# A nanobody interface on the phosphatase KdsC

The nanobody described here covers a surface of helix ends and adjoining loops on 3-deoxy-D-manno-octulosonate 8-phosphate phosphatase KdsC from Portibacter. This surface mixes small nonpolar side chains, exposed backbone and several charged groups. All structures are computational predictions, and all outcomes come from evaluating their interfaces rather than from measurement.

Target sequence: MERQPVVFDKFKSIDTLIFDVDGVWTNGDLLITEDGGLLRTMNTKDGYAGVKAVKAGYQLIVISGGTSKGVEDRLRKLGMSEVHIGVQDKMALFNDMVAAGKINPGTSLFVGDDLPDFDVLKAVYLSCCPADAVPELLDECEYISPYEGGKGCVRDIIERVMRSQDKW

Starting nanobody sequence: EVQLVESGGGLVQAGGSLRLSCAASGSIPSNNLMGWYRQAPGKQRVVVASITFKGITYYSNSVKGRFTISRDNAKNTVYLQMNSLKPEDTAVYYCWLWLSIRQQYWGQGTQVTVSS

Here is the predicted structure of the unmutated complex.
């Protein structure tokens, strides 16, 4: 049986990896504290992969509807090129970044897990989601990670990009 | 090797129009982004417009509604139709090609001067 090689060949063209946070870098849960804090848990294997990709020259970008300063600070310390929190319209921000000359959609992938990500997933070269993404994204995405959000899907996708280019 | 050759600049009165073109030579993958930057005297070079291989267009706010970017993929050529020109559009316009984050190419630039 001949395989469809399109998805795996597409990893070879990626220079820019764009991520949602909740449901991608996290499992989507919030720990709600009595004083109103909204805490998240992040996976250290994903963080390792993020640092490694930045060191290898990849552009890593985050677009999140969430407003956590701690998440923003963590991701910036990993070396992210752009970290955007509190984003109400992810497609509008994506278009602004392209218009500003910061990204080429034709060499970008996006990793999203829920409906706010849908339009951006259609606009990038390679659409990706974790194993536990909502059904609409599971139907839309070209690559579905075997790992769930917050449980290694970010590292899985980074590693596939970097191994396809002999840079892991 | 990739080369970019711009043409179409010049002097025009405010309210007038110009059409820029830029031809790319060499081996150009189909996932490229082409576009235009401009640099006014003493200013940083800034993006004006870009267009994907599939024809999706992007514009800076300062030119929306006045400029139109287009491309002919068979010729690897990008065009910028500039209408309703203003003196603040005066700049050197550079063709730009993004193959990858480390393989971005620039033309030598073409002068556009808009007189009042």
């Amino acid at each position: 049986m001949e395989r469809q090689p399109v998805v795996f060949d597409k990893f070879k063209s990626i220079d820019t990896l764009i991520f949602d946070v909740d449901g991608v870098w996290t499992n989507g849960d919030l720990l709600i504290t009595e004083d109103g804090g909204l805490l998240r848990t992040m996976n250290t294997k994903d963080g390792y992969a993020g640092v490694k990709a930045v060191k290898a020259g990849y552009q890593l970008i985050v677009i999140s509807g969430g407003t956590s300063k701690g998440v923003e600070d963590r991701l910036r310390k990993l070396g992210m090129s752009e970290v955007h929190i509190g984003v109400q319209d992810k497609m509008a921000l994506f278009n602004d970044m392209v218009a500003a000359g910061k990204i080429n959609p034709g060499t970008s992938l996006f990793v999203g897990d829920d409906l706010p990500d849908f339009d951006v997933l259609k606009a990038v070269y390679l659409s990706c989601c974790p194993a536990d993404a909502v059904p609409e994204l599971l139907d839309e995405c070209e690559y579905i990670s075997p790992y769930e959000g917050g449980k290694g899907c970010v590292r899985d996708i980074i590693e596939r990009v970097m191994r396809s280019q002999d840079k892991w | 090797e990739v080369q970019l050759v711009e043409s179409g600049g010049g002097l025009v009165q405010a309210g007038g129009s110009l059409r820029l073109s830029c031809a790319a030579s060499g081996s150009i993958p189909s996932n490229n982004l082409m576009g235009w930057y401009r640099q006014a005297p003493g200013k940083q070079r800034v993006v004006v417009a870009s267009i994907t291989f599939k024809g999706i267009t992007y514009y800076s706010n300062s030119v929306k509604g006045r400029f139109t970017i287009s491309r002919d993929n068979a010729k690897n050529t990008v065009y910028l139709q500039m209408n309703s020109l203003k003196p603040e559009d005066t700049a050197v316009y550079y063709c730009w090609l993004w193959l990858s984050i480390r393989q971005q190419y620039w033309g030598q630039g073409t002068q556009v001067t808009v007189s009042s």

Residues are numbered sequentially along each chain, without an antibody numbering scheme. In the starting complex, the binder's CDR1 lies against target N104 and G106, and CDR2 meets the helix carrying target N95, V98 and A99. CDR3 reaches from the target's G101–N104 loop to its D15 and A56. Each mutant is made from, and compared with, the best design so far, called the reference.

## CDR contacts along the target's loops and helix

The N31H substitution changes a CDR1 asparagine that rests against target G106 and hydrogen-bonds to its backbone, while its own backbone bonds to target N104. Compared with the reference, the mutant is predicted to be far worse. No reliable pose emerges, so the histidine's contacts are unknown. Its ring may be unable to reproduce the amide's close fit to the loop.

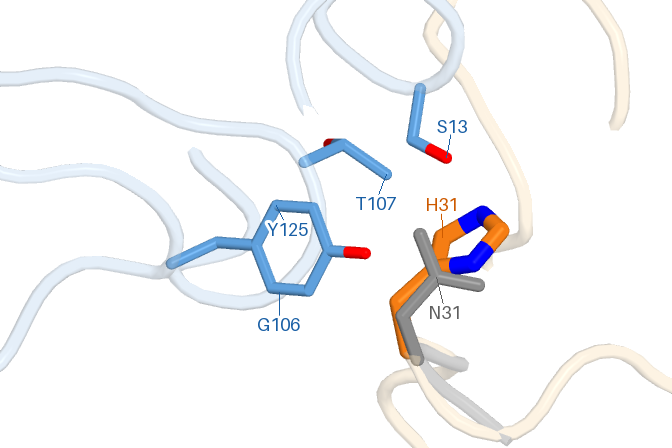
Binder N31H near target S13, G106, T107 and Y125, with the old side chain in gray, the new one in orange and target residues in blue. In every panel, a dashed line is a polar contact in that particular model; the text goes by what most predictions agree on, which may be fewer bonds.

In CDR2, Y59N replaces a tyrosine that only grazes target A99. Against the target, this variant is predicted to perform worse than the reference. The asparagine also grazes A99, and binder N31 gains a contact with target Y125. These contacts do not explain the decline.

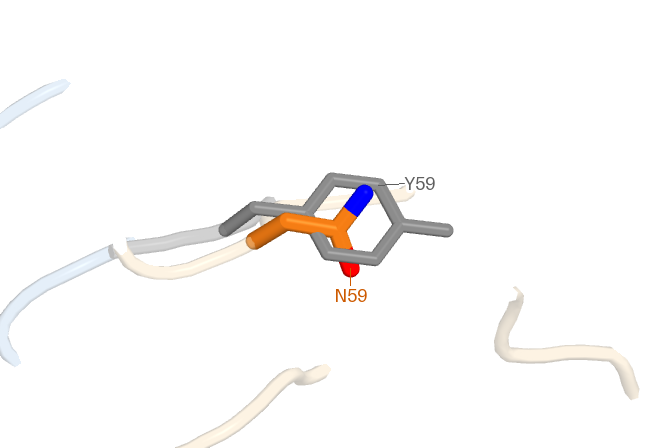
Binder Y59N, with no target residue close enough to be drawn.

I101R alters a CDR3 isoleucine that lies against target D15 and hydrogen-bonds to it through the binder backbone. The substitution appears strongly detrimental to predicted binding. The mutant cannot be placed on the target with confidence. Although arginine could in principle pair with aspartate, its length and charge may disturb the close backbone approach.

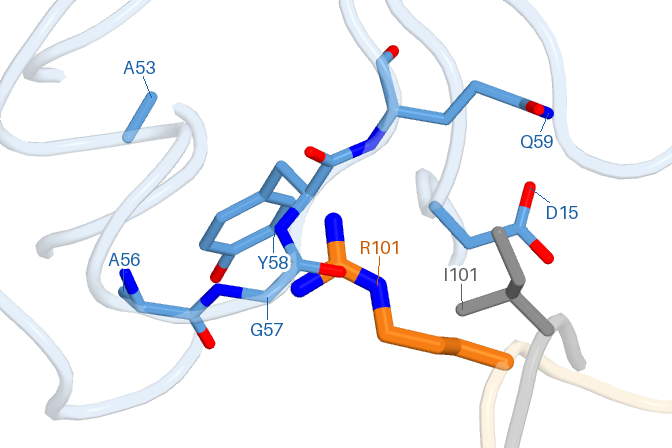
Binder I101R laid onto the earlier design's pose, with target D15, A53, A56, G57, Y58 and Q59.

S50N enlarges a CDR2 serine that makes only marginal contact with target V98. When modeled, the substitution appears to enhance binding. The asparagine hydrogen-bonds to the backbone of target V98 and A99. A somewhat larger side chain probably closes a gap that serine leaves at the helix end. S50N is carried forward in the new reference.

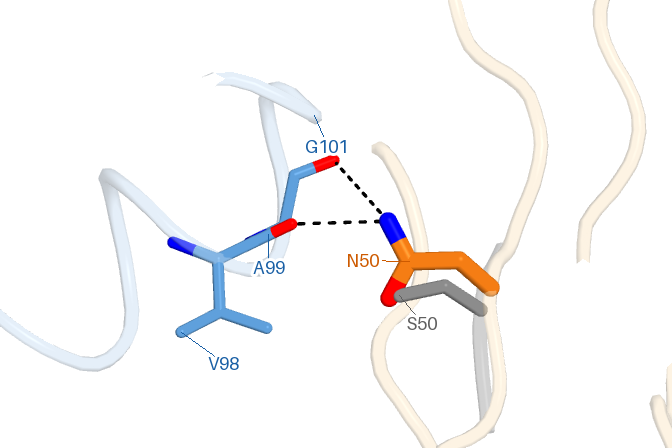
Binder S50N beside target V98, A99 and G101.

R102W replaces a CDR3 arginine that, in the current reference, only brushes target A56 and G57. The computed comparison favors the mutant. Tryptophan lies against target D15, G57, Y58 and K167, so its broad ring plausibly covers a patch that arginine hardly uses. Removing a positive charge, which sits near target K167 in the starting complex, may also help. The reference now carries S50N/R102W.

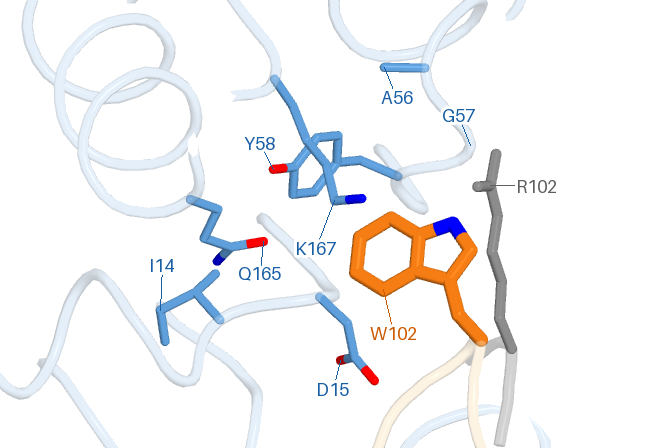
Binder R102W among target D15, A56, G57, Y58 and K167.

## CDR2 against the target helix

Y58W enlarges the binder's CDR2 tyrosine, which lies across target N95, V98 and A99. This variant is predicted to perform far worse against the target than the reference does. Tryptophan keeps those partners and also reaches target P105, so lost contact is not the explanation. The fused ring may be too bulky to sit comfortably on the helix.

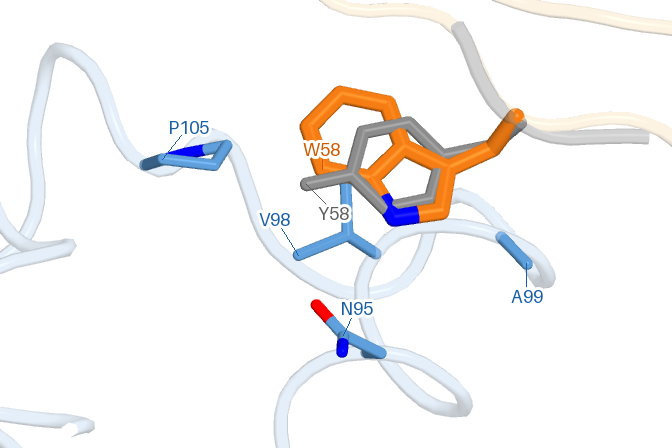
Binder Y58W with target N95, V98, A99 and P105.

Y58D exchanges the same ring, with its contacts to target N95, V98 and A99, for a short acidic side chain. It appears highly detrimental to modeled binding. Aspartate touches only A99. The likely costs are reduced coverage of the helix and a charge placed beside nonpolar side chains.

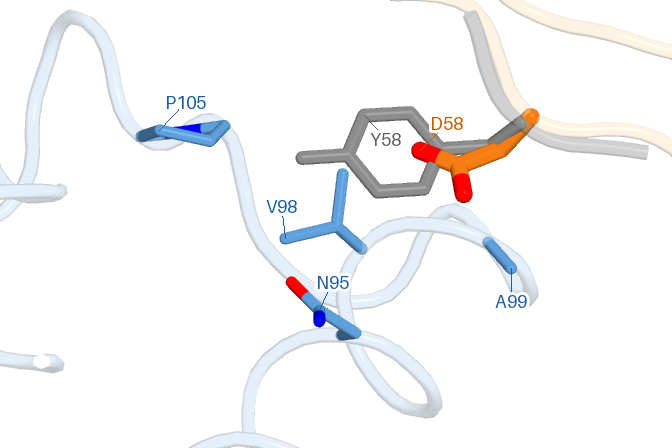
Binder Y58D with target N95, V98, A99 and P105.

## CDR3 around target D15

S100I puts a branched nonpolar residue in place of a CDR3 serine that scarcely meets target D15. In the model, this substitution appears to impair binding severely. Isoleucine now presses against D15, while binder W102 loses contact with target G57. The added bulk may shield the carboxylate from water and shift the nearby tryptophan.

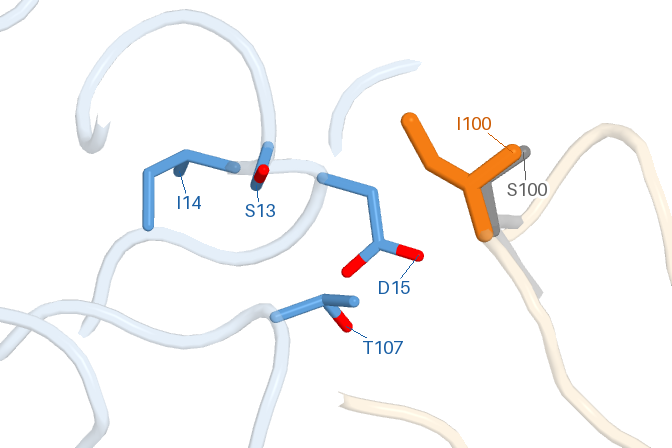
Binder S100I near target S13, I14, D15 and T107.

W102G removes the binder side chain that covers target D15, G57, Y58 and K167. Relative to the reference, the prediction is far worse. Glycine makes no persistent target contact. Elsewhere, binder W98 gains a backbone hydrogen bond to target N104, and binder V47 loses contact with target A100. The result suggests that the indole's packing matters beyond the mere absence of arginine's charge, although glycine may also loosen the loop.

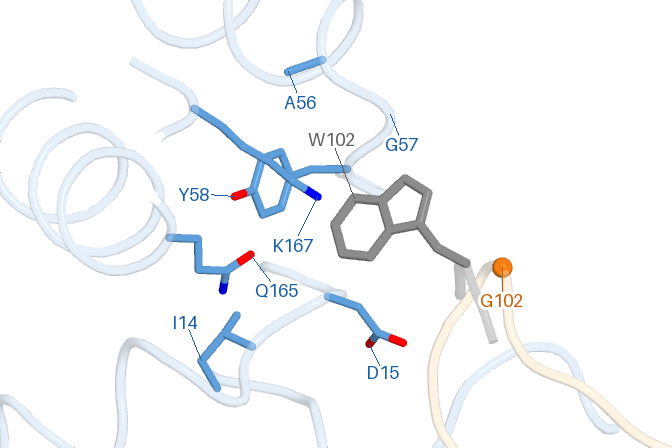
Binder W102G among target D15, A56, G57, Y58 and K167.

## CDR1 beside target N104

N32T changes a CDR1 asparagine that lightly touches target N104. Against the target, the variant is expected to perform on par with the reference. Threonine's contact is equally slight, and binder Y58 gains a hydrogen bond to target N95. This side chain seems peripheral to the interface, and the substitution is not retained.

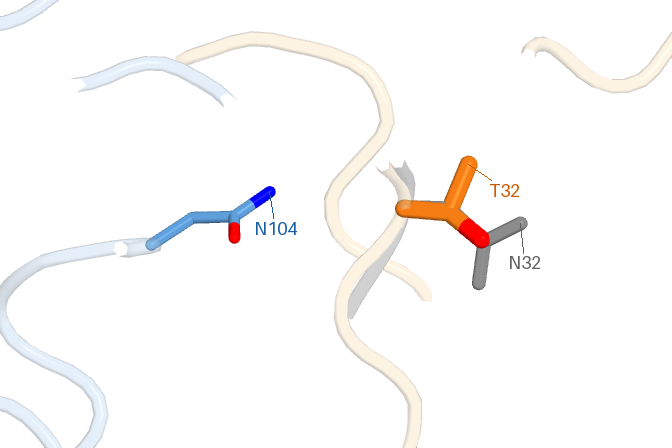
Binder N32T beside target N104.

L33N replaces a binder leucine that rests on target N104 with a polar residue of similar size. The substitution appears detrimental to predicted binding. Asparagine still meets N104, but binder W96 loses its contact with target G101. Leucine may provide nonpolar support that helps hold CDR3 against the loop.

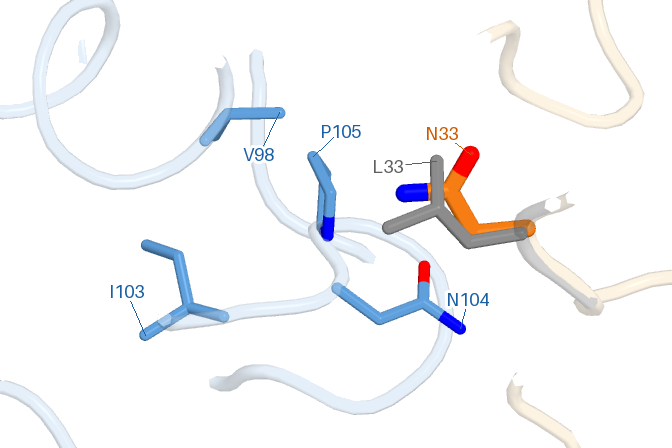
Binder L33N with target V98, I103, N104 and P105.

N31Y introduces a large aromatic residue where the binder's asparagine bonds to target N104 and G106. Once modeled, it appears to impair binding greatly. Tyrosine contacts target S13, G106 and T107 and keeps the backbone bond to N104. However, the hydrogen bond to G106 disappears, as does a contact between binder I101 and target Q59. Broader packing apparently cannot replace the amide's specific interaction.

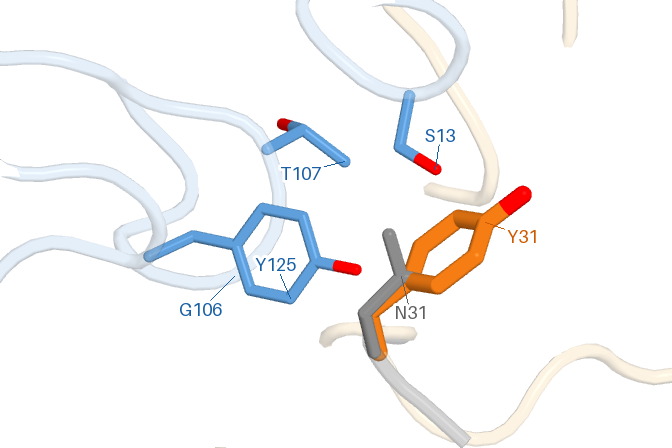
Binder N31Y near target S13, G106, T107 and Y125.

## CDR2 at the helix end

N50I removes the binder amide that, in the reference, hydrogen-bonds to the backbone of target V98. Mutant and reference are computed to be about equivalent. Isoleucine rests against target A99, binder Y58 gains a hydrogen bond to target N95, and binder V47 loses contact with target A100. Packing by a medium-sized residue, together with these adjustments, seems able to stand in for the amide's bond. The reference keeps N50.

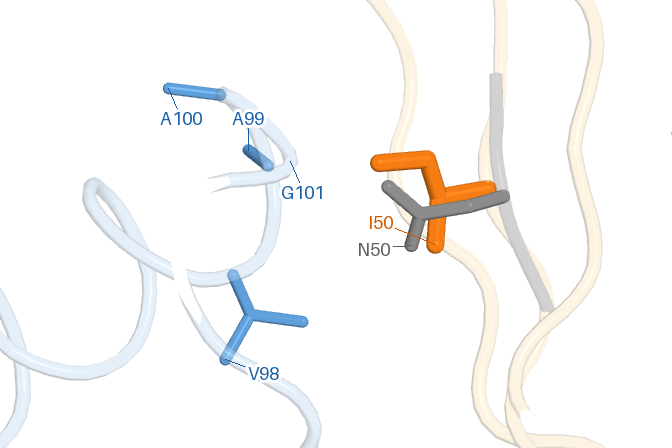
Binder N50I beside target V98, A99, A100 and G101.

N50Q lengthens that same side chain, bonded to target V98, by a methylene group. The variant is predicted to perform far worse against the target than the reference. Glutamine bonds to the backbone of target V98 and A99, yet binder T52 loses contact with target P105, and binder W96 with target G101. The longer side chain may make its bonds at the cost of holding neighboring surfaces apart. Across serine, asparagine, isoleucine and glutamine, reach seems to account for the outcomes better than hydrogen bonding does.

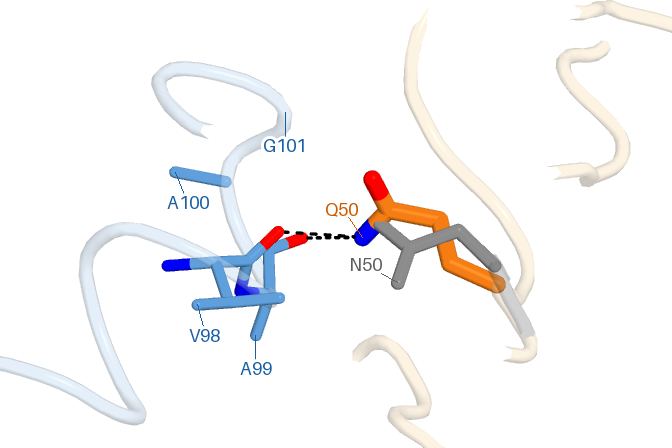
Binder N50Q beside target V98, A99, A100 and G101.

## The CDR1 amide and the CDR2 ring

N31D keeps the shape of the binder asparagine that engages target N104 and G106, but makes it acidic. The substitution appears very detrimental to computed binding. Only the backbone bond to N104 remains at this position, and binder I101 loses contact with target Q59. Aspartate lacks the amide's hydrogen-bond donor. Taken with the histidine and tyrosine mutants, this suggests that the site needs both compact size and a donor directed at the backbone of target G106.

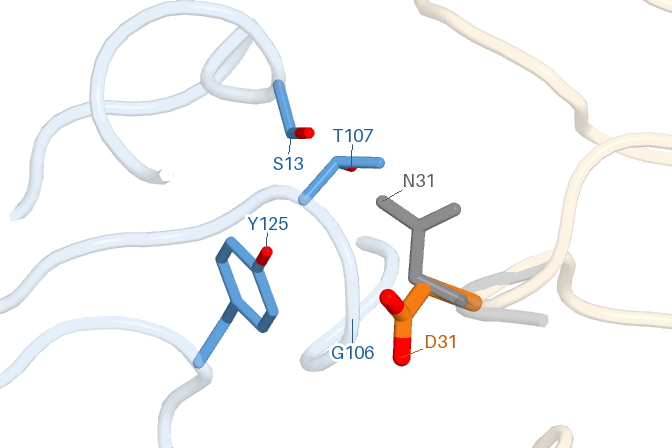
Binder N31D near target S13, G106, T107 and Y125.

Y58F removes the hydroxyl from the binder ring that covers target N95, V98 and A99. As modeled, the change appears to leave binding essentially unaffected. Phenylalanine keeps the same partners, which implies that the ring contributes more than the hydroxyl. Tyrosine stays in the reference.

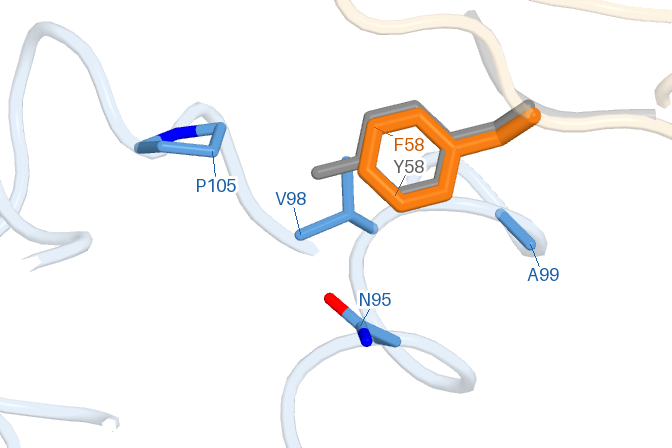
Binder Y58F with target N95, V98, A99 and P105.

Y58H places a smaller, more polar ring where the binder's tyrosine meets target N95, V98 and A99. The prediction puts this mutant roughly level with the reference. Histidine contacts V98 and A99 but no longer N95, so a single flat ring over the nonpolar part of the helix seems sufficient. The substitution is not carried forward.

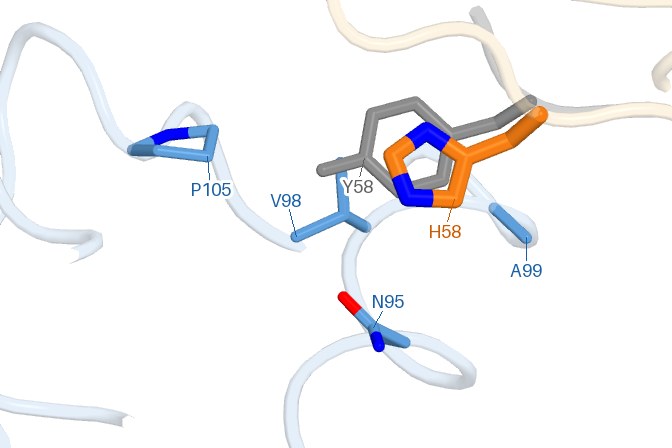
Binder Y58H with target N95, V98, A99 and P105.

## The interface as a whole

The best design overall is S50N/R102W. It is predicted to be far better than the starting nanobody, and its interface is modeled with confidence.

Final nanobody sequence: EVQLVESGGGLVQAGGSLRLSCAASGSIPSNNLMGWYRQAPGKQRVVVANITFKGITYYSNSVKGRFTISRDNAKNTVYLQMNSLKPEDTAVYYCWLWLSIWQQYWGQGTQVTVSS

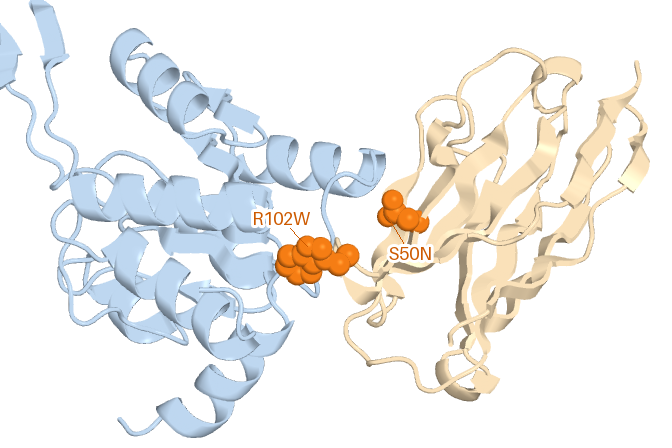
The whole final complex, with the target in pale blue, the binder in pale orange and the side chains changed by S50N/R102W as orange spheres.

Along the target's N104–G106 loop, the predictions favor asparagine at binder position 31, where it bonds to exposed backbone, and leucine over asparagine at 33. On the helix, they favor a medium-sized residue at binder position 50, either asparagine or isoleucine, and a single aromatic ring at 58, whether tyrosine, phenylalanine or histidine. In CDR3, they favor isoleucine at 101 beside target D15, and tryptophan at 102 across target D15, G57, Y58 and K167. Binder W98 links target D15 to the K102–N104 stretch, and binder V47, T52 and W96 add packing, although the preferences of these positions are untested.

The predictions disfavor a ring or an acid at binder position 31, the extra length of glutamine at 50, and tryptophan or aspartate at 58. They also argue against asparagine at 59, isoleucine in place of the small serine at 100, arginine at 101, and removal of the ring at 102. Extra contacts alone are a poor guide on this surface, where the predictions favor side chains that fit their own site while leaving neighboring contacts in place.